Researcher: What is the target, and where does the nanobody sit?

Modeller: It is a PaaX family transcriptional regulator from Mycobacteriaceae, possibly just one domain. The site spans helices, strands and loops, including the chain's C-terminal tail. All structures and binding effects here come from computation, not measurement.

Researcher: I number each chain sequentially, without an antibody scheme.

The target: MTARARVRGIELRYLLTLYVYRFGVTTVSELVQMLDRKGFDTDGRASKAVSDALRWEVRRGRLHRVDRGRYGPGERLPRGTEHRMLRREQALLSLVAGHIDAWS

The starting nanobody: EVQLVESGGGLVQPGGSLTLSCAASGFTFSIYNMAWYRQAPGKKRELVAAITLSGSTDYMDSVKGRFTISRDNAKNSVYLQMNSLRAEDTAVYYCARGIGGPYYVDSWGQGTLVTVSS

Co-folded model of the target and the binder:
């Protein structure tokens, strides 16, 4: 049995951005599956929440829309920004205890 | 057009070593996760090793300590160093381009055969 956590706003955006910087180009569908696998729920429909968060990250330059439905890393993350993202990710992962992607 | 071309397969004795190479073209290599899969006769294709765009690696349990995946973004290449080869490592090895983690592959190479036999 694993606990689930709801993520939104900055928490959702950071989870998605770190995943893309870690694993490279990905899709909305793969990100939705990643969130579910790790035990995270979104507000409303997951695909819309993910798509909106990705658009926000693209506007900020952290992600890049490579092709229709595909997102990759944008410009390099500033060190301070990356540190904040990693700390928030660690906190969120501790809420869902034991959910470590074996291939991360 | 995305192309992944494997090389380095061949016949080797148990305990021997091989290095597989995968030359990639037709895409921005440095922003994709890459992997090696293998398929033995009559079996399903299985993930052997994966490497993230930042260089972090993971391996299936049976190859840990024997196989090393690496990448060279300047040469658009990914490699699999295979040491201490065993008969059960006999398979066709495929280079794969990942979308996200190792759970979805959107492009495959043609494969290179590795045969471990005395």
């Amino acid at each position: 049995m694993t606990a689930r956590a709801r993520v939104r706003g900055i928490e959702l955006r950071y989870l998605l951005t770190l995943y893309v910087y870690r694993f490279g180009v990905t899709t909305v569908s793969e990100l939705v599956q990643m969130l579910d696998r790790k035990g995270f729920d979104t507000d409303g429909r997951a695909s819309k929440a993910v798509s909106d968060a990705l658009r926000w990250e693209v506007r900020r330059g952290r992600l890049h829309r490579v092709d229709r439905g595909r997102y990759g890393p944008g410009e390099r993350l500033p060190r301070g920004t990356e540190h904040r993202m990693l700390r928030r990710e660690q906190a969120l992962l501790s809420l869902v205890a034991g959910h470590i992607d074996a291939w991360s | 057009e995305v192309q992944l071309v494997e090389s380095g397969g061949g016949l080797v004795q148990p305990g021997g070593s091989l290095t597989l190479s995968c030359a990639a073209s037709g895409f921005t290599f440095s922003i994709y996760n890459m992997a090696w899969y293998r398929q033995a006769p009559g079996k399903k294709r299985e993930l052997v090793a994966a490497i993230t765009l930042s260089g972090s690696t993971d391996y299936m349990d049976s190859v840990k300590g024997r196989f090393t995946i690496s990448r060279d973004n300047a040469k658009n290449s990914v490699y699999l160093q295979m040491n201490s080869l065993r008969a059960e490592d006999t398979a066709v090895y495929y280079c794969a381009r990942g979308i996200g983690g190792p759970y979805y592959v959107d492009s495959w190479g043609q494969g290179t055969l590795v045969t471990v036999s005395s």

What does D106Y do? The binder's CDR3 aspartate forms a salt bridge with target R70.

Modeller: It is predicted to impair binding. No reliable pose emerges, but losing the charge pair is a plausible cause.

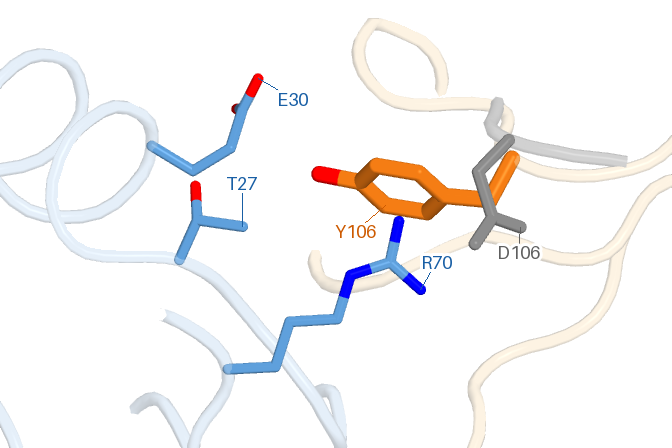
D106Y near target T27, E30 and R70, with the old side chain gray, the new one orange and target residues blue. Each close-up shows one of several predicted models, with close polar atoms joined by dashes; a bond that most other predictions lack is treated as absent in the text.

Researcher: Binder I99, also in CDR3, rests against target T26 and R70. What about I99G?

Modeller: The modelled interaction gets weaker, and the binder's placement is uncertain. Glycine has no side chain, so it probably gives up that packing.

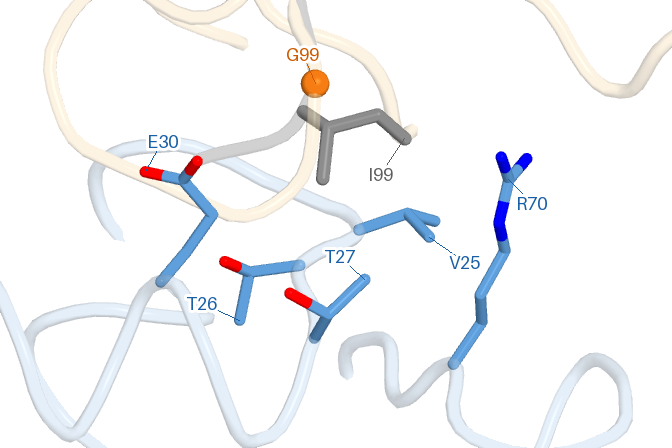
I99G beside target T26 and R70.

Researcher: And I99R with Y103R? Besides I99's packing, this involves binder Y103, which touches target R37 and hydrogen-bonds to target D101.

Modeller: The pair is predicted to be deleterious, with no dependable pose. An arginine at 99 might repel target R70, though this round cannot separate the changes.

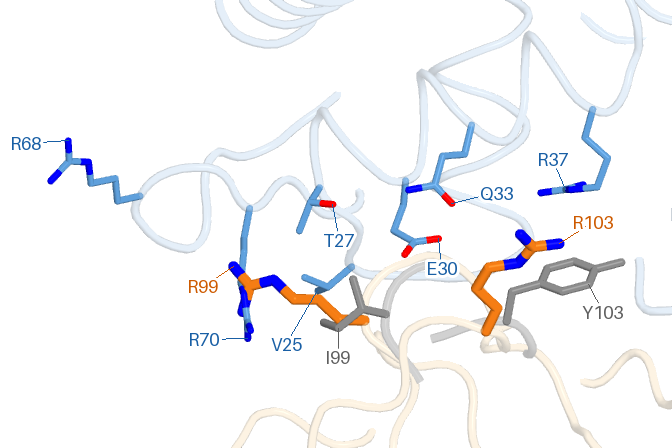
I99R and Y103R with target E30, R37 and R70.

Researcher: Next, I31L with I99D. In CDR1, binder I31 touches target V25 and P73 and shares a backbone hydrogen bond with V25.

Modeller: Together they are predicted to impair binding. The geometry is unresolved and either could be responsible. Aspartate may replace isoleucine's nonpolar surface poorly, even beside a positive residue.

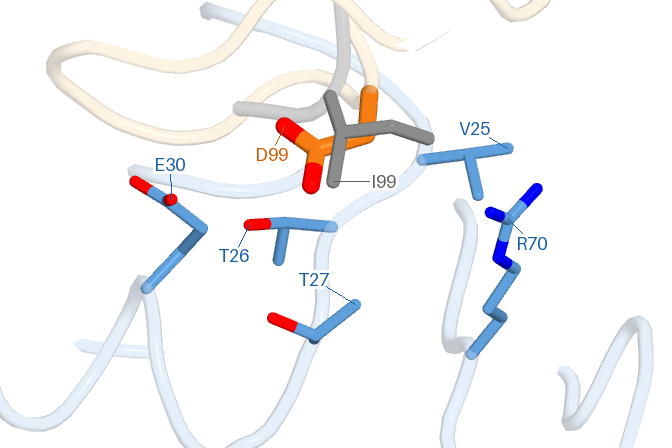
I99D near target T26 and R70.

Researcher: What about D58S with Y103R? Binder D58, in CDR2, lies against target W103, while binder Y103 meets target R37 and D101.

Modeller: This is predicted to improve binding, and both changes enter the best design so far. Binder S58 still touches the tryptophan, while R103 has no stable partner. The contacts don't explain the gain or show which change supplies it.

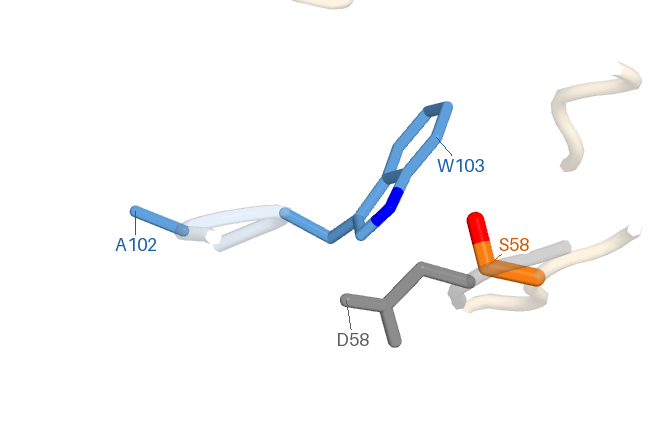
D58S beside target A102 and W103.

Researcher: Binder T57, in CDR2, has no lasting contact with the target. How does T57E fare?

Modeller: The modelled interaction gets weaker. With no original contact to lose and no trustworthy new pose, the cause is unclear.

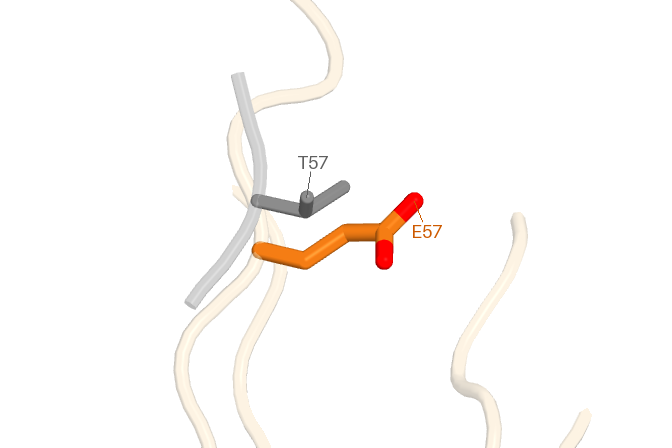
T57E, with no target residue near enough to draw.

Researcher: In CDR3, binder G100 makes a backbone-to-backbone hydrogen bond with target V25. What follows from G100Y?

Modeller: It is predicted to impair binding severely. No clear pose forms; perhaps a ring cannot fit where the backbones approach so closely.

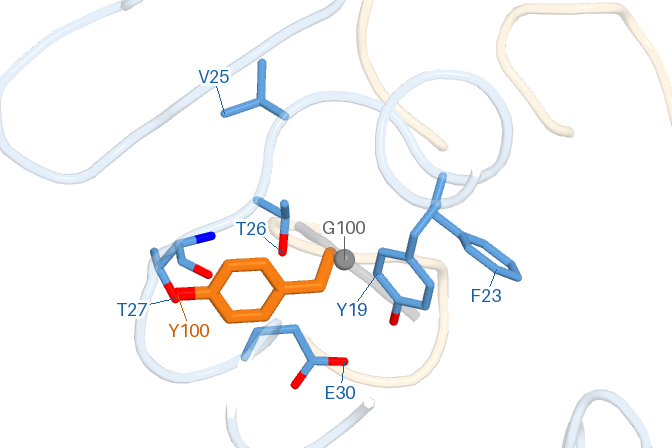
G100Y among target Y19, F23 and V25.

Researcher: And I31T with G101V? Binder I31 contacts target V25 and P73, and binder G101's backbone hydrogen-bonds to target Y19.

Modeller: The modelled interaction gets much weaker, leaving the arrangement uncertain. Threonine could reduce nonpolar packing, or valine could strain the CDR3 loop, but neither is isolated.

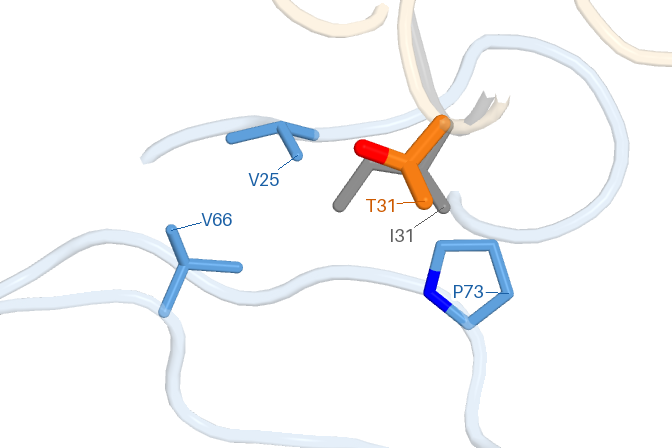
I31T with target V25, V66 and P73.

Researcher: Binder R103 currently has no steady partner. What does R103M do?

Modeller: It is predicted to be strongly deleterious. There is no reliable pose, and the earlier contacts offer no explanation.

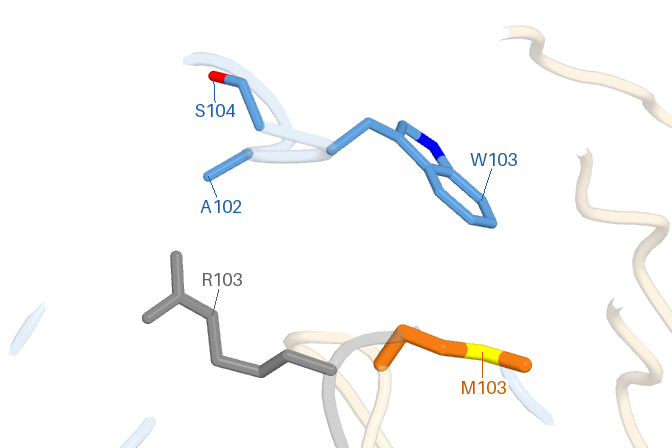
R103M near target A102, W103 and S104.

Researcher: What about G100A, at the binder glycine bonded to target V25's backbone?

Modeller: The modelled interaction gets far weaker, without a settled pose. Since both a methyl group and a ring are costly, I infer that this spot needs glycine's small size or its unusual backbone angles.

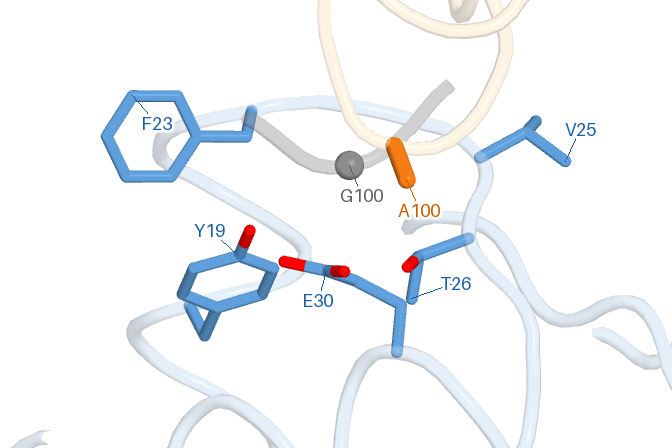
G100A beside target Y19, F23 and V25.

Researcher: Binder N33, in CDR1, lies against target F23 and hydrogen-bonds to its backbone. How does N33L fare?

Modeller: It is predicted to be beneficial and joins the best design so far. Leucine loses the hydrogen bond but keeps the packing, and its nonpolar side chain probably suits the phenyl ring better.

Other contacts shift too. Binder M60 reaches target W103, and binder R103 hydrogen-bonds to that tryptophan's backbone. The bond to target Y19 passes from binder G101 to G100, while binder L53 leaves target R22.

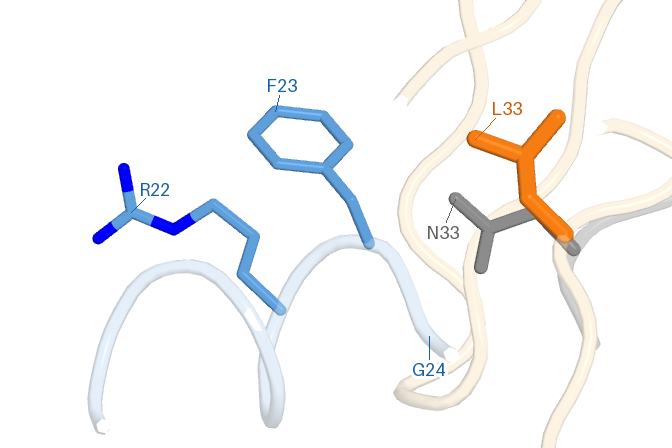
N33L with target R22, F23 and G24.

Researcher: Its neighbour, binder Y32, leans on target V25. What about Y32L?

Modeller: That is predicted to impair binding greatly. The pose is undetermined, but leucine may be unable to reproduce the ring's broad, flat surface.

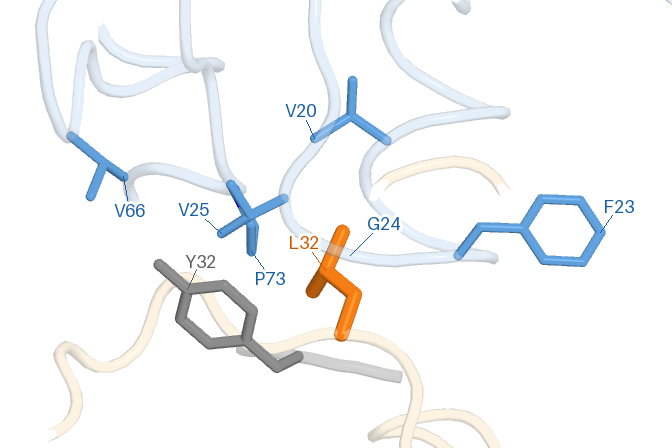
Y32L near target G24, V25 and V66.

Researcher: And R103I, now that the binder's arginine bonds to target W103's backbone?

Modeller: It is predicted to be neutral, so arginine stays. Isoleucine packs against target W103 instead, as do binder L33 and T52, and binder I99 reaches target V25. Meanwhile, binder L47 and M60 leave the tryptophan, and G100 loses its bond to target Y19. The gains and losses may cancel.

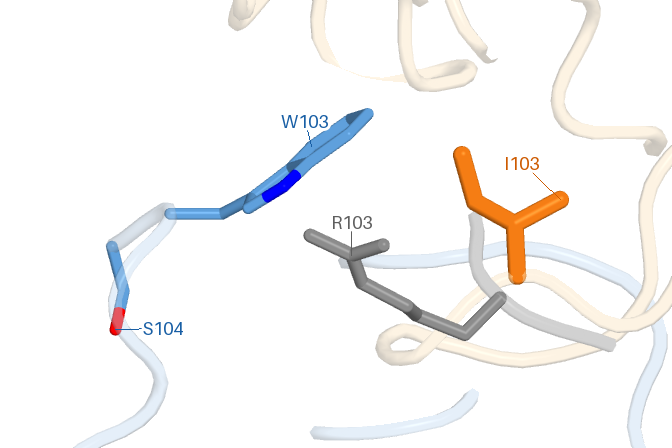
R103I beside target W103 and S104.

Researcher: Next, Y32R with G100V. Both binder residues contact target V25, and G100 also bonds to target Y19.

Modeller: The combination is predicted to be highly deleterious and yields no convincing pose. That fits the earlier single changes at both positions, though each one's share is unknown.

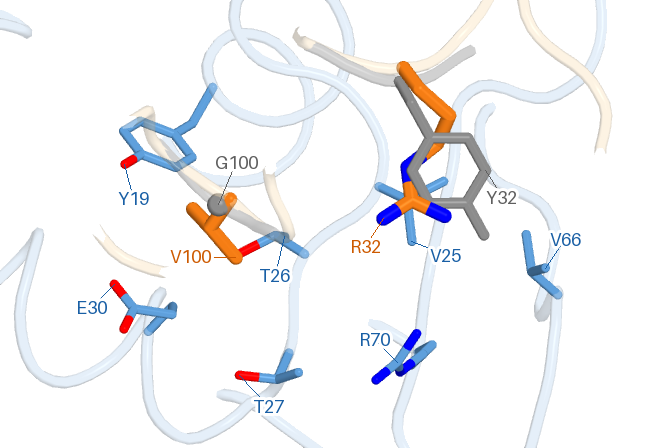
G100V and Y32R with target Y19, V25 and V66.

Researcher: Binder S58 touches target W103. What does S58E do?

Modeller: The modelled interaction gets stronger, so E58 is carried forward. It still touches the tryptophan, while binder M60 no longer does. Glutamate's longer chain may offer the ring more surface, but the contacts don't establish that.

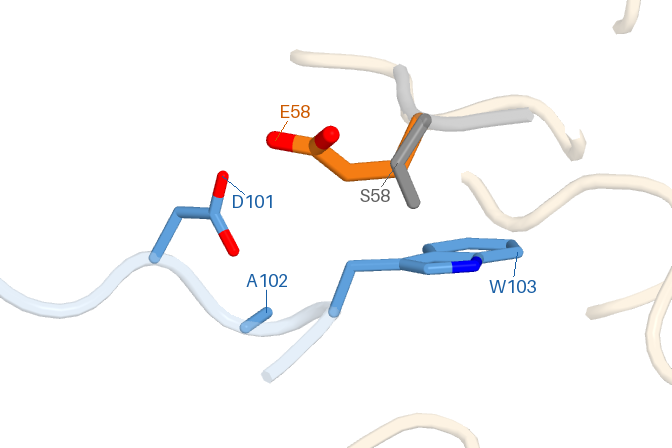
S58E near target D101, A102 and W103.

Researcher: How about I99L with R103N? Binder I99 meets target T26 and R70, and R103 bonds to target W103's backbone.

Modeller: This round's pair is predicted to impair binding. Leucine keeps target R70 but trades T26 for V25, and asparagine finds no lasting partner. Either difference could matter.

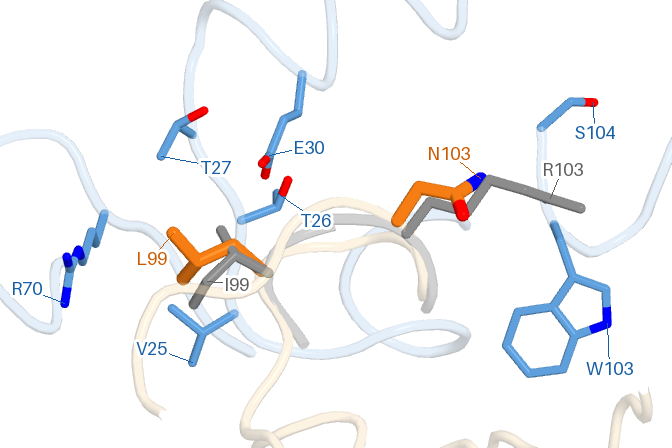
I99L and R103N with target V25, T26, R70 and W103.

Researcher: With E58 in place, what does Y32L do at the binder's contact with target V25?

Modeller: The modelled interaction again gets much weaker, with no secure placement. That supports a role for the tyrosine, whether in packing or in shaping CDR1.

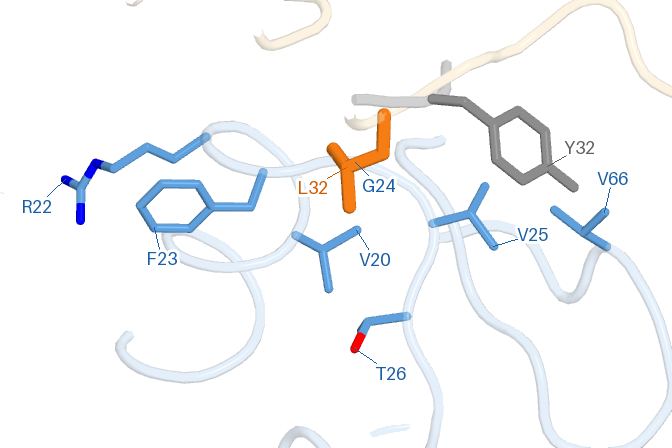
Y32L beside target F23, V25 and T26.

Researcher: And I99L alone, where the binder rests on target T26 and R70?

Modeller: It is predicted to be deleterious. Leucine touches target V25, T26, T27 and R70, so wider contact need not mean a better fit. Isoleucine's branching next to the backbone may suit this loop better.

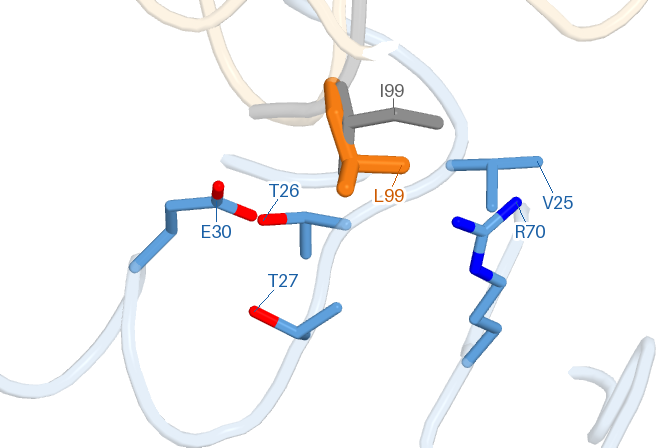
I99L among target V25, T26, T27 and R70.

Researcher: What about I99R alone, at that same contact with target T26 and R70?

Modeller: It is predicted to impair binding sharply. No dependable pose results, but a long, positive side chain could both disrupt the packing and repel target R70.

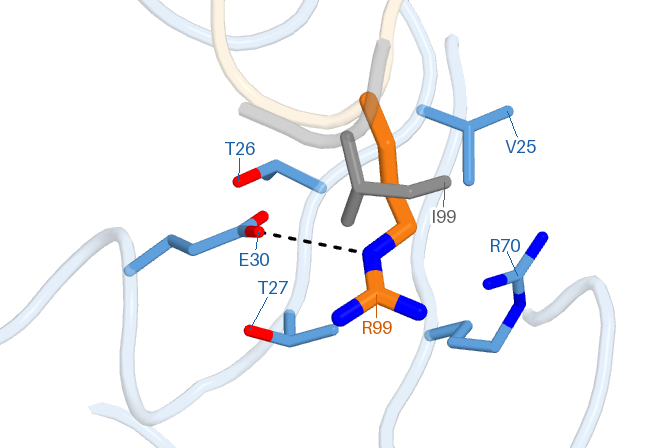
I99R near target T26, E30 and R70.

Researcher: Which design comes out best overall?

Modeller: The one carrying N33L, D58E (by way of serine) and Y103R. Its predicted binding is far better than the starting design's, with moderate confidence in the modelled interface.

Its sequence: EVQLVESGGGLVQPGGSLTLSCAASGFTFSIYLMAWYRQAPGKKRELVAAITLSGSTEYMDSVKGRFTISRDNAKNSVYLQMNSLRAEDTAVYYCARGIGGPRYVDSWGQGTLVTVSS

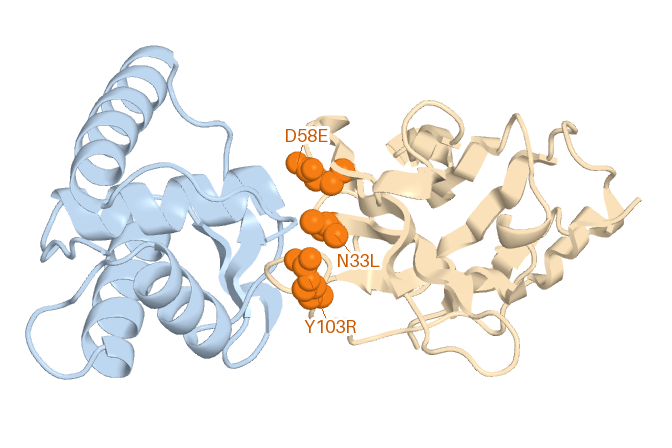
The whole final complex, with the target pale blue, the binder pale orange and side chains that differ from the start as orange spheres.

Researcher: So what does this target want from a binder?

Modeller: The predictions favor backbone hydrogen bonds to target V25 from binder I31 and G100, with tyrosine at binder position 32 packed alongside. They favor nonpolar leucine at 33 against target F23, isoleucine at 99 against target T26 and R70, and aspartate at 106 to pair with R70.

Around target W103, they prefer glutamate to serine at binder position 58. Binder position 103 is less clear: arginine and isoleucine are comparable alongside L33, while methionine fares badly alongside N33.

They argue against adding a side chain at binder G100, replacing Y32's ring, giving up D106's salt bridge, or making I99 smaller, charged or differently branched. Even a position without steady contacts can matter, as the predicted cost of T57E suggests.